# Fitting a minibinder to the helices of SarZ

The target is the HTH-type transcriptional regulator SarZ: MKPSLELNQYFPYQFSILAQQMSEYIAKIYKKQYGLSRFEWRVLACVGQQHCSDTTKTISGKDIMQITQLDKMQVSRAIAKLQQGNYLSQETSTTDRRANTVVLTSQGELLYQEIVPLVLAQEQALLSHLSDIEQQQLIAITRKLSQKLAHEQ

The starting design is a 90-residue minibinder: MVKYIDLDVNIEELEKKLKEKGKNVKPKVSKFWYIFYIPNFGGIAVVIIVYKRDGKWKKVKITILDGEEEEVDEVFEELKKFLKEVAKKR

Predicted structure:
């Protein structure tokens, strides 16, 4: 008998499938009610998080790529679409679009703040099948693994 | 399921009324919204979201997290009546 990789017992594969399923579950909120793609929502959420922080620091396309783990083309298309909808603005470089700074418009902030509580509610629905302790442990374990992987990159 | 109700809401009165119904719920709060997660309202998990619009807490979304269609409709009608009672108080 030749050795095989048992996918049902291989944690990285199982976690990848779960992550995709969770992403699709949350996406129903912003796709159906707001017409946003997953990439558009991720970019909007990234910029909105920065806008709401204690810092007034602007965010670049490169920063968005790093935070969202989207590639250059995905970020560029999402920014363009959100800008067309008047949710973002940017100063465009003629030589390197990743050097652009990106900010929320007033309309973008309103949109972001309308969607945030809905996706938080959807998260609570997802996690409600776990006990409070299980939820805390899941979050803590996920952070541990993420931190380890971030240091090894 | 997500449903909208436009009501002027007094947050302190909402918290008080939830407590009177035995729903001792601590909301998640920002300057733009309140989120009240109620794990058991008529046997069903419910989220009440109140948004700030034009300086007032007035746009309410209700998400019902589980339940059959008829149970959801019944819970929504009860929540709507409850929220309208809160909106009448100043």
């Amino acid at each position: 008998m030749k050795p095989s990789l048992e996918l049902n017992q291989y944690f990285p594969y199982q976690f990848s499938i779960l992550a995709q399923q969770m992403s699709e579950y949350i996406a129903k909120i912003y796709k159906k009610q707001y017409g946003l793609s997953r990439f558009e929502w991720r970019v909007l959420a990234c910029v909105g998080q920065q806008h709401c922080s204690d810092t007034t620091k602007t965010i670049s396309g490169k920063d968005i790529m790093q935070i969202t783990q989207l590639d250059k083309m995905q970020v560029s298309r999402a920014i363009a679409k959100l800008q067309q909808g008047n949710y973002l603005s940017q100063e465009t470089s003629t030589t390197d679009r990743r050097a652009n700074t990106v900010v929320l418009t007033s309309q973008g902030e309103l949109l972001y703040q309308e969607i945030v509580p809905l996706v938080l509610a959807q998260e609570q629905a997802l996690l409600s099948h776990l006990s409070d302790i299980e939820q805390q442990q899941l979050i803590a374990i996920t952070r541990k693994l993420s931190q380890k992987l971030a240091h090894e990159q | 399921m997500v449903k909208y109700i436009d009501l002027d809401v007094n947050i302190e009165e909402l918290e008080k009324k939830l407590k009177e119904k035995g729903k001792n719920v601590k909301p998640k709060v920002s300057k733009f919204w309140y989120i009240f997660y109620i794990p058991n309202f008529g046997g069903i998990a419910v989220v009440i979201i109140v948004y700030k619009r034009d300086g007032k807490w007035k746009k309410v979304k209700i998400t019902i997290l589980d339940g059959e269609e008829e149970e959801v409709d019944e819970v929504f009608e009860e929540l709507k009546k409850f929220l309208k009672e809160v909106a009448k108080k100043r």

The site is helical. The binder's strands cover a nonpolar patch formed by target Val116, Pro117, Leu118, Leu120 and Ala121, bordered by the polar Gln113, Glu114 and Gln124. All structures and outcomes here are model predictions, not experimental results. Every mutation is in the binder, and each round is compared with the parent, the best design so far.

## Round 1: Lys61 to Arg, Leu65 to Gly

Carrying arginine in place of Lys61 and glycine in place of Leu65, the binder roughly matches the parent in predicted binding. Arg61 still touches target Leu118 but hydrogen-bonds to target Gln33 instead of Tyr34. Gly65 gives up target Ala125, and binder Arg53 loses its salt bridge to target Glu114. These contacts appear negotiable, and the parent stays.

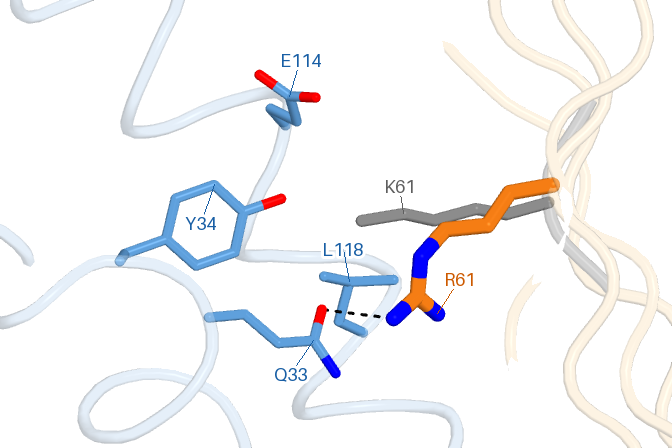
Arginine in place of Lys61 near target Gln33, Tyr34, Glu114 and Leu118, with the old side chain gray, the new orange and the target blue. In every panel, a dashed line is a polar contact in that particular model; the text follows the consensus of the predictions, so the two can differ.

## Round 2: Phe32 to Leu, Tyr51 to Asp

With leucine in place of Phe32 and aspartate in place of Tyr51, predicted binding falls sharply, and no reliable pose emerges. The parent's Phe32 rests against target Gln113, while Tyr51 covers target Pro117 and hydrogen-bonds to the backbone of Glu114. Aspartate could repel that glutamate, though either mutation may contribute.

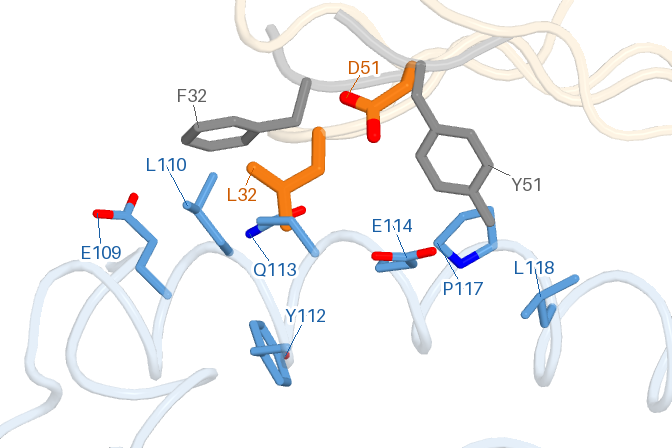
Both mutations, laid onto the parent's pose, near target Gln113, Glu114 and Pro117.

## Round 3: Phe32 to Asn, Ile35 to Trp, Arg53 to Val, Leu65 to Tyr

For asparagine in place of Phe32, tryptophan in place of Ile35, valine in place of Arg53 and tyrosine in place of Leu65, the prediction is greatly weakened binding. The pose is uncertain. Tryptophan may be too bulky where Ile35 meets target Pro117 and Leu120, and valine cannot pair with target Glu114, but neither effect is isolated.

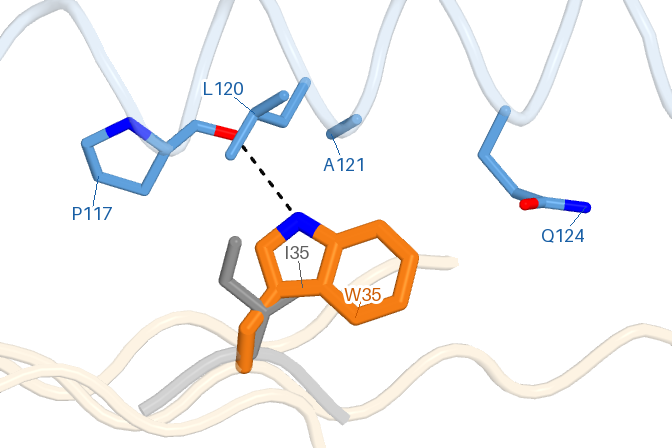
Tryptophan in place of Ile35 near target Pro117, Leu120, Ala121 and Gln124.

## Round 4: Lys28 to Trp

The variant with tryptophan in place of Lys28 is predicted to bind far worse. Lys28, on strand 2, only grazes target Leu120, and the variant has no dependable pose. So marginal a contact does not explain the loss.

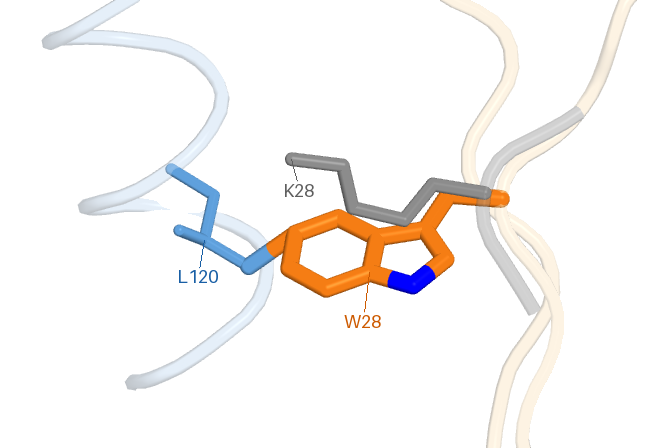
Tryptophan in place of Lys28 beside target Leu120.

## Round 5: Tyr37 to Leu, Tyr51 to Val

Set against the parent, leucine in place of Tyr37 with valine in place of Tyr51 is far inferior in modelled binding. No convincing complex forms. The lost rings lie against target Gln124 and Pro117 respectively, and smaller aliphatic groups probably cover these surfaces poorly.

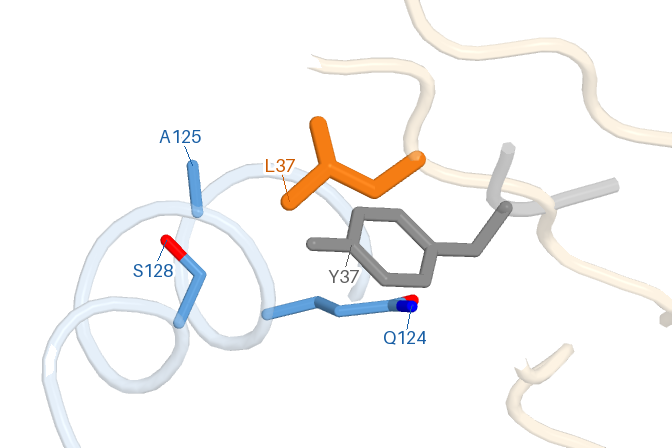
Leucine in place of Tyr37 near target Gln124, Ala125 and Ser128.

## Round 6: Phe32 to Tyr

Carrying tyrosine in place of Phe32, the binder is expected to perform much like the parent. The loop's ring stays against target Gln113 and adds packing and a hydrogen bond with target Glu109. Competition from water may offset that bond. Phe32 is kept.

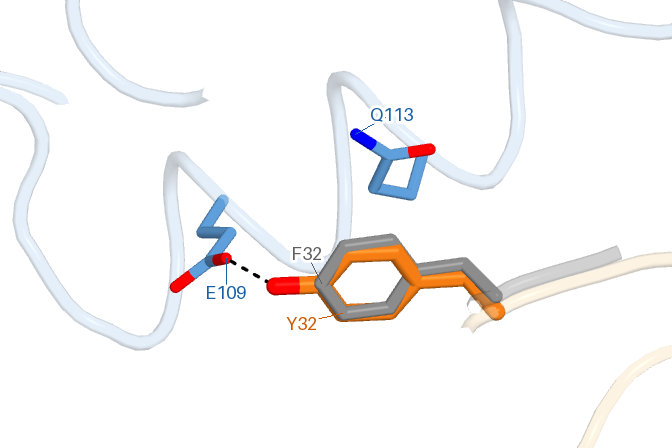
Tyrosine in place of Phe32 with target Glu109 and Gln113.

## Round 7: Val2 to His, Trp33 to Val, Lys61 to Ile, Leu65 to Ser

With histidine in place of Val2, valine in place of Trp33, isoleucine in place of Lys61 and serine in place of Leu65, computed binding drops steeply. The binder cannot be confidently placed. Losing Trp33 is a plausible cause, since it spans target Val116, Pro117 and Leu120 and hydrogen-bonds to Gln113. However, Lys61's bond to target Tyr34 is sacrificed too.

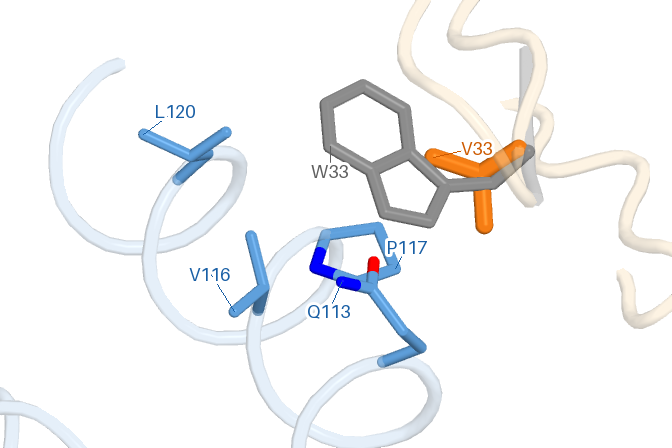
Valine in place of Trp33, laid onto the parent's pose, near target Gln113, Val116, Pro117 and Leu120.

## Round 8: Tyr37 to Phe, Leu65 to Ile

For phenylalanine in place of Tyr37 and isoleucine in place of Leu65, predicted binding is essentially unchanged. Phe37 keeps target Gln124 and reaches Leu120 and Ala121, while Ile65 retains target Ala125. The tyrosine hydroxyl seems dispensable, but the parent stands.

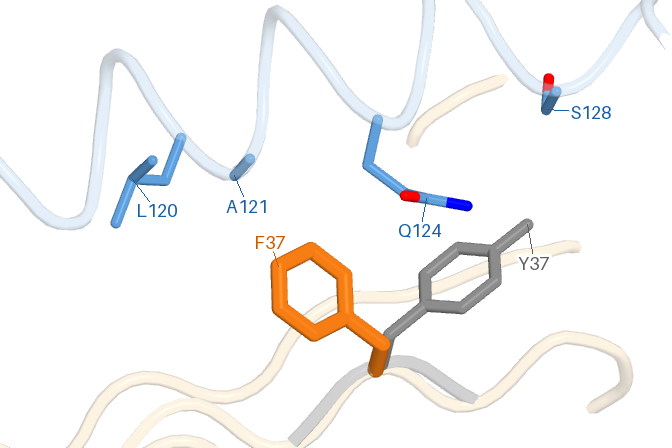
Phenylalanine in place of Tyr37 near target Leu120, Ala121, Gln124 and Ser128.

## Round 9: Tyr37 to Ser, Tyr51 to Arg

The variant with serine in place of Tyr37 and arginine in place of Tyr51 is predicted to bind much worse. Its pose is unresolved. Although arginine complements target Glu114 in charge, it may not replace a ring lying on Pro117, and serine offers target Gln124 little surface.

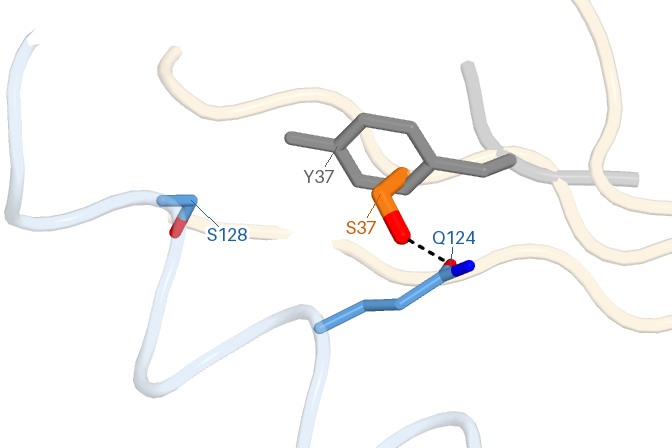
Serine in place of Tyr37 near target Gln124 and Ser128.

## Round 10: Phe32 to Trp, Ile35 to Val, Ile49 to Val, Tyr51 to Pro

Tryptophan in place of Phe32, valine in place of both Ile35 and Ile49, and proline in place of Tyr51 together prove far inferior in computed binding. No trustworthy pose results. Both valines offer target Pro117 less bulk, and proline may distort strand 4. Every Tyr51 replacement so far accompanies a large loss, though never as a lone mutation.

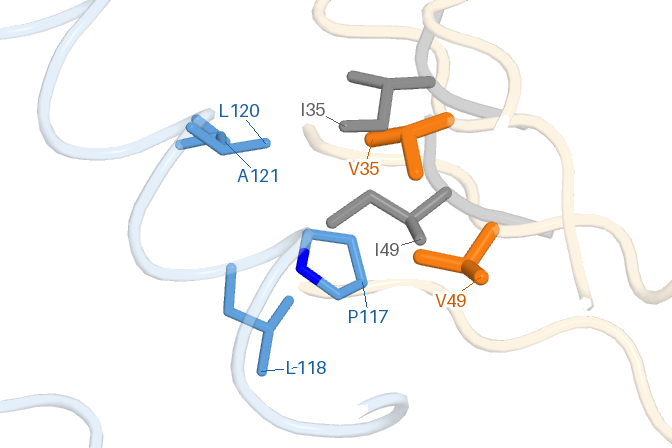
Valine in place of Ile35 and Ile49 near target Pro117, Leu118, Leu120 and Ala121.

## Round 11: Ala45 to Pro, Thr63 to Leu

Carrying proline in place of Ala45 and leucine in place of Thr63, the binder outperforms the parent in predicted binding. Leu63 settles against target Leu118, which threonine only brushes, while binder Leu65 loosens from target Ala125. Pro45, like the alanine, makes no steady contact but could stiffen its loop. Either may help, and both carry forward.

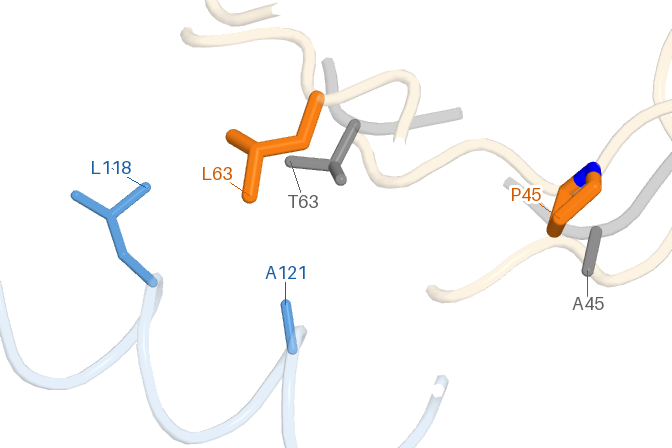
Leucine in place of Thr63 and proline in place of Ala45, with target Leu118 and Ala121.

## Round 12: Phe32 to Tyr

With tyrosine in place of Phe32 in the new parent, predicted binding stays put. The hydrogen bond to target Glu109 again joins the packing on Gln113 without evident benefit, so phenylalanine remains.

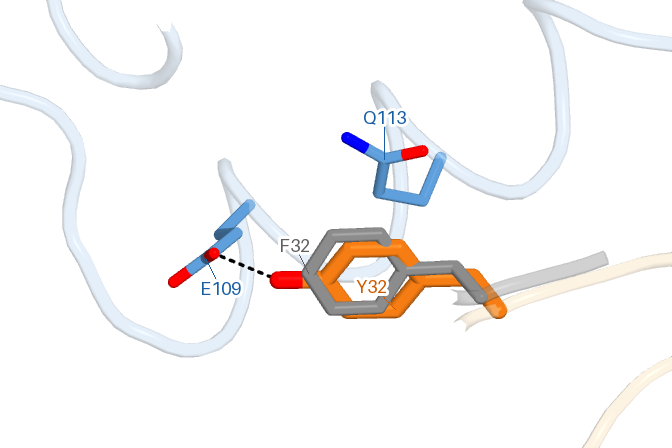
Tyrosine in place of Phe32 beside target Glu109 and Gln113.

## Round 13: Val2 to Met, Lys28 to Trp, Tyr37 to Phe, Leu65 to Phe

For methionine in place of Val2, tryptophan in place of Lys28, and phenylalanine in place of both Tyr37 and Leu65, the prediction is improved binding. Met2 keeps target Gln33 and extends to Leu118. Trp28 packs against target Leu120 and Gln124, Phe37 trades target Ala125 for Ala121, and Phe65 covers target Ala121, Gln122 and Ala125, where leucine makes only glancing contact.

Broader nonpolar coverage plausibly explains the gain, and all four enter the parent. Trp28 fares badly alone in round 4, so its effect apparently depends on context.

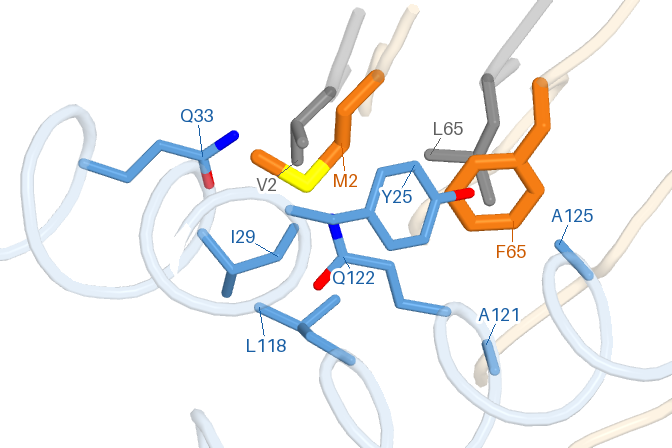
Phenylalanine in place of Leu65 and methionine in place of Val2, near target Gln33, Leu118, Ala121, Gln122 and Ala125.

## Round 14: Ile49 to Val

The variant with valine in place of Ile49 is predicted to bind about as well. Valine holds target Pro117 but releases Leu118, which binder Lys61 now touches, perhaps compensating. Ile49 stays.

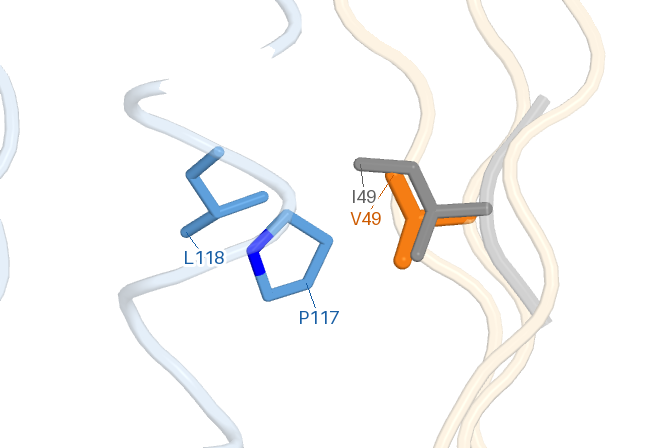
Valine in place of Ile49 with target Pro117 and Leu118.

## Round 15: Val47 to Ala

Set against the parent, alanine in place of Val47 is superior in modelled binding. Direct packing on target Ala121 dwindles. Binder Phe37 shifts from Ala121 to target Ala125 and Ser128, Lys61 gains target Leu118, and Arg53 loses target Glu114. The smaller side chain may let its neighbors seat better, and it is retained.

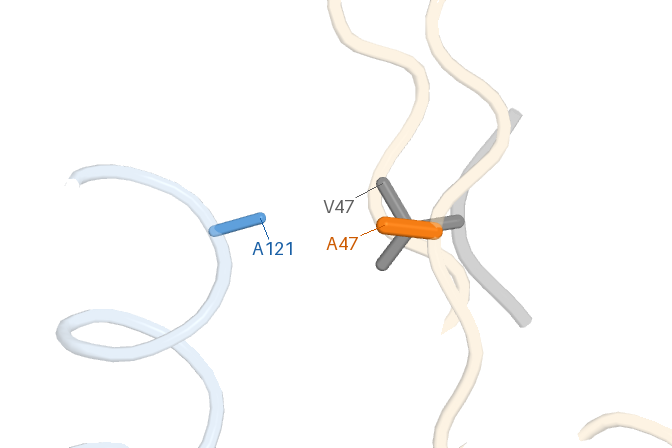
Alanine in place of Val47 beside target Ala121.

## Round 16: Ile35 to Leu, Asp66 to Thr

Carrying leucine in place of Ile35 and threonine in place of Asp66, the binder surpasses the parent in predicted binding. Leu35 adds target Ala121 to Pro117 and Leu120, perhaps because it branches farther from the backbone. Thr66 drops a faint contact with target His129. Binder Trp33 gains packing on target Gln113, and Arg53 regains its salt bridge. Both mutations are kept, their separate effects unknown.

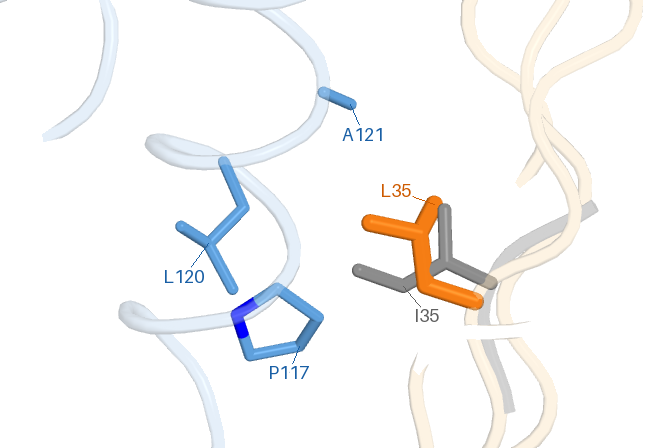
Leucine in place of Ile35 with target Pro117, Leu120 and Ala121.

## What SarZ asks of a binder

The round 16 design is the best overall, with a confidently modelled interface and far better predicted binding than the start: MMKYIDLDVNIEELEKKLKEKGKNVKPWVSKFWYLFFIPNFGGIPVAIIVYKRDGKWKKVKILIFTGEEEEVDEVFEELKKFLKEVAKKR

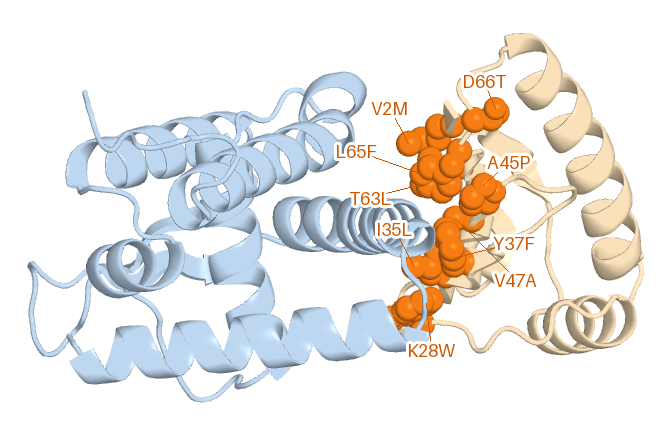
The final complex, target pale blue and binder pale orange, with side chains that differ from the start as orange spheres.

The predictions favor nonpolar cover centered on target Pro117 and Leu118: aliphatic chains at binder positions 35, 49 and 63, methionine at 2, and Trp33 and Tyr51 supplying both rings and hydrogen bonds. Further rings at 28, 37 and 65 cover the stretch from target Ala121 to Ser128, and a small residue suits position 47. At the polar edge, binder Arg53, Lys59 and Lys61 pair with target Glu114, and Tyr4 hydrogen-bonds to target Gln33. Either phenylalanine or tyrosine serves at position 32.

The predictions argue against removing the rings at 33, 37 and 51, although that evidence comes from combined mutations, and against introducing Trp28 alone into the starting design. They also caution against valuing a contact for its own sake, since an extra hydrogen bond can bring nothing and a smaller side chain can be the better fit.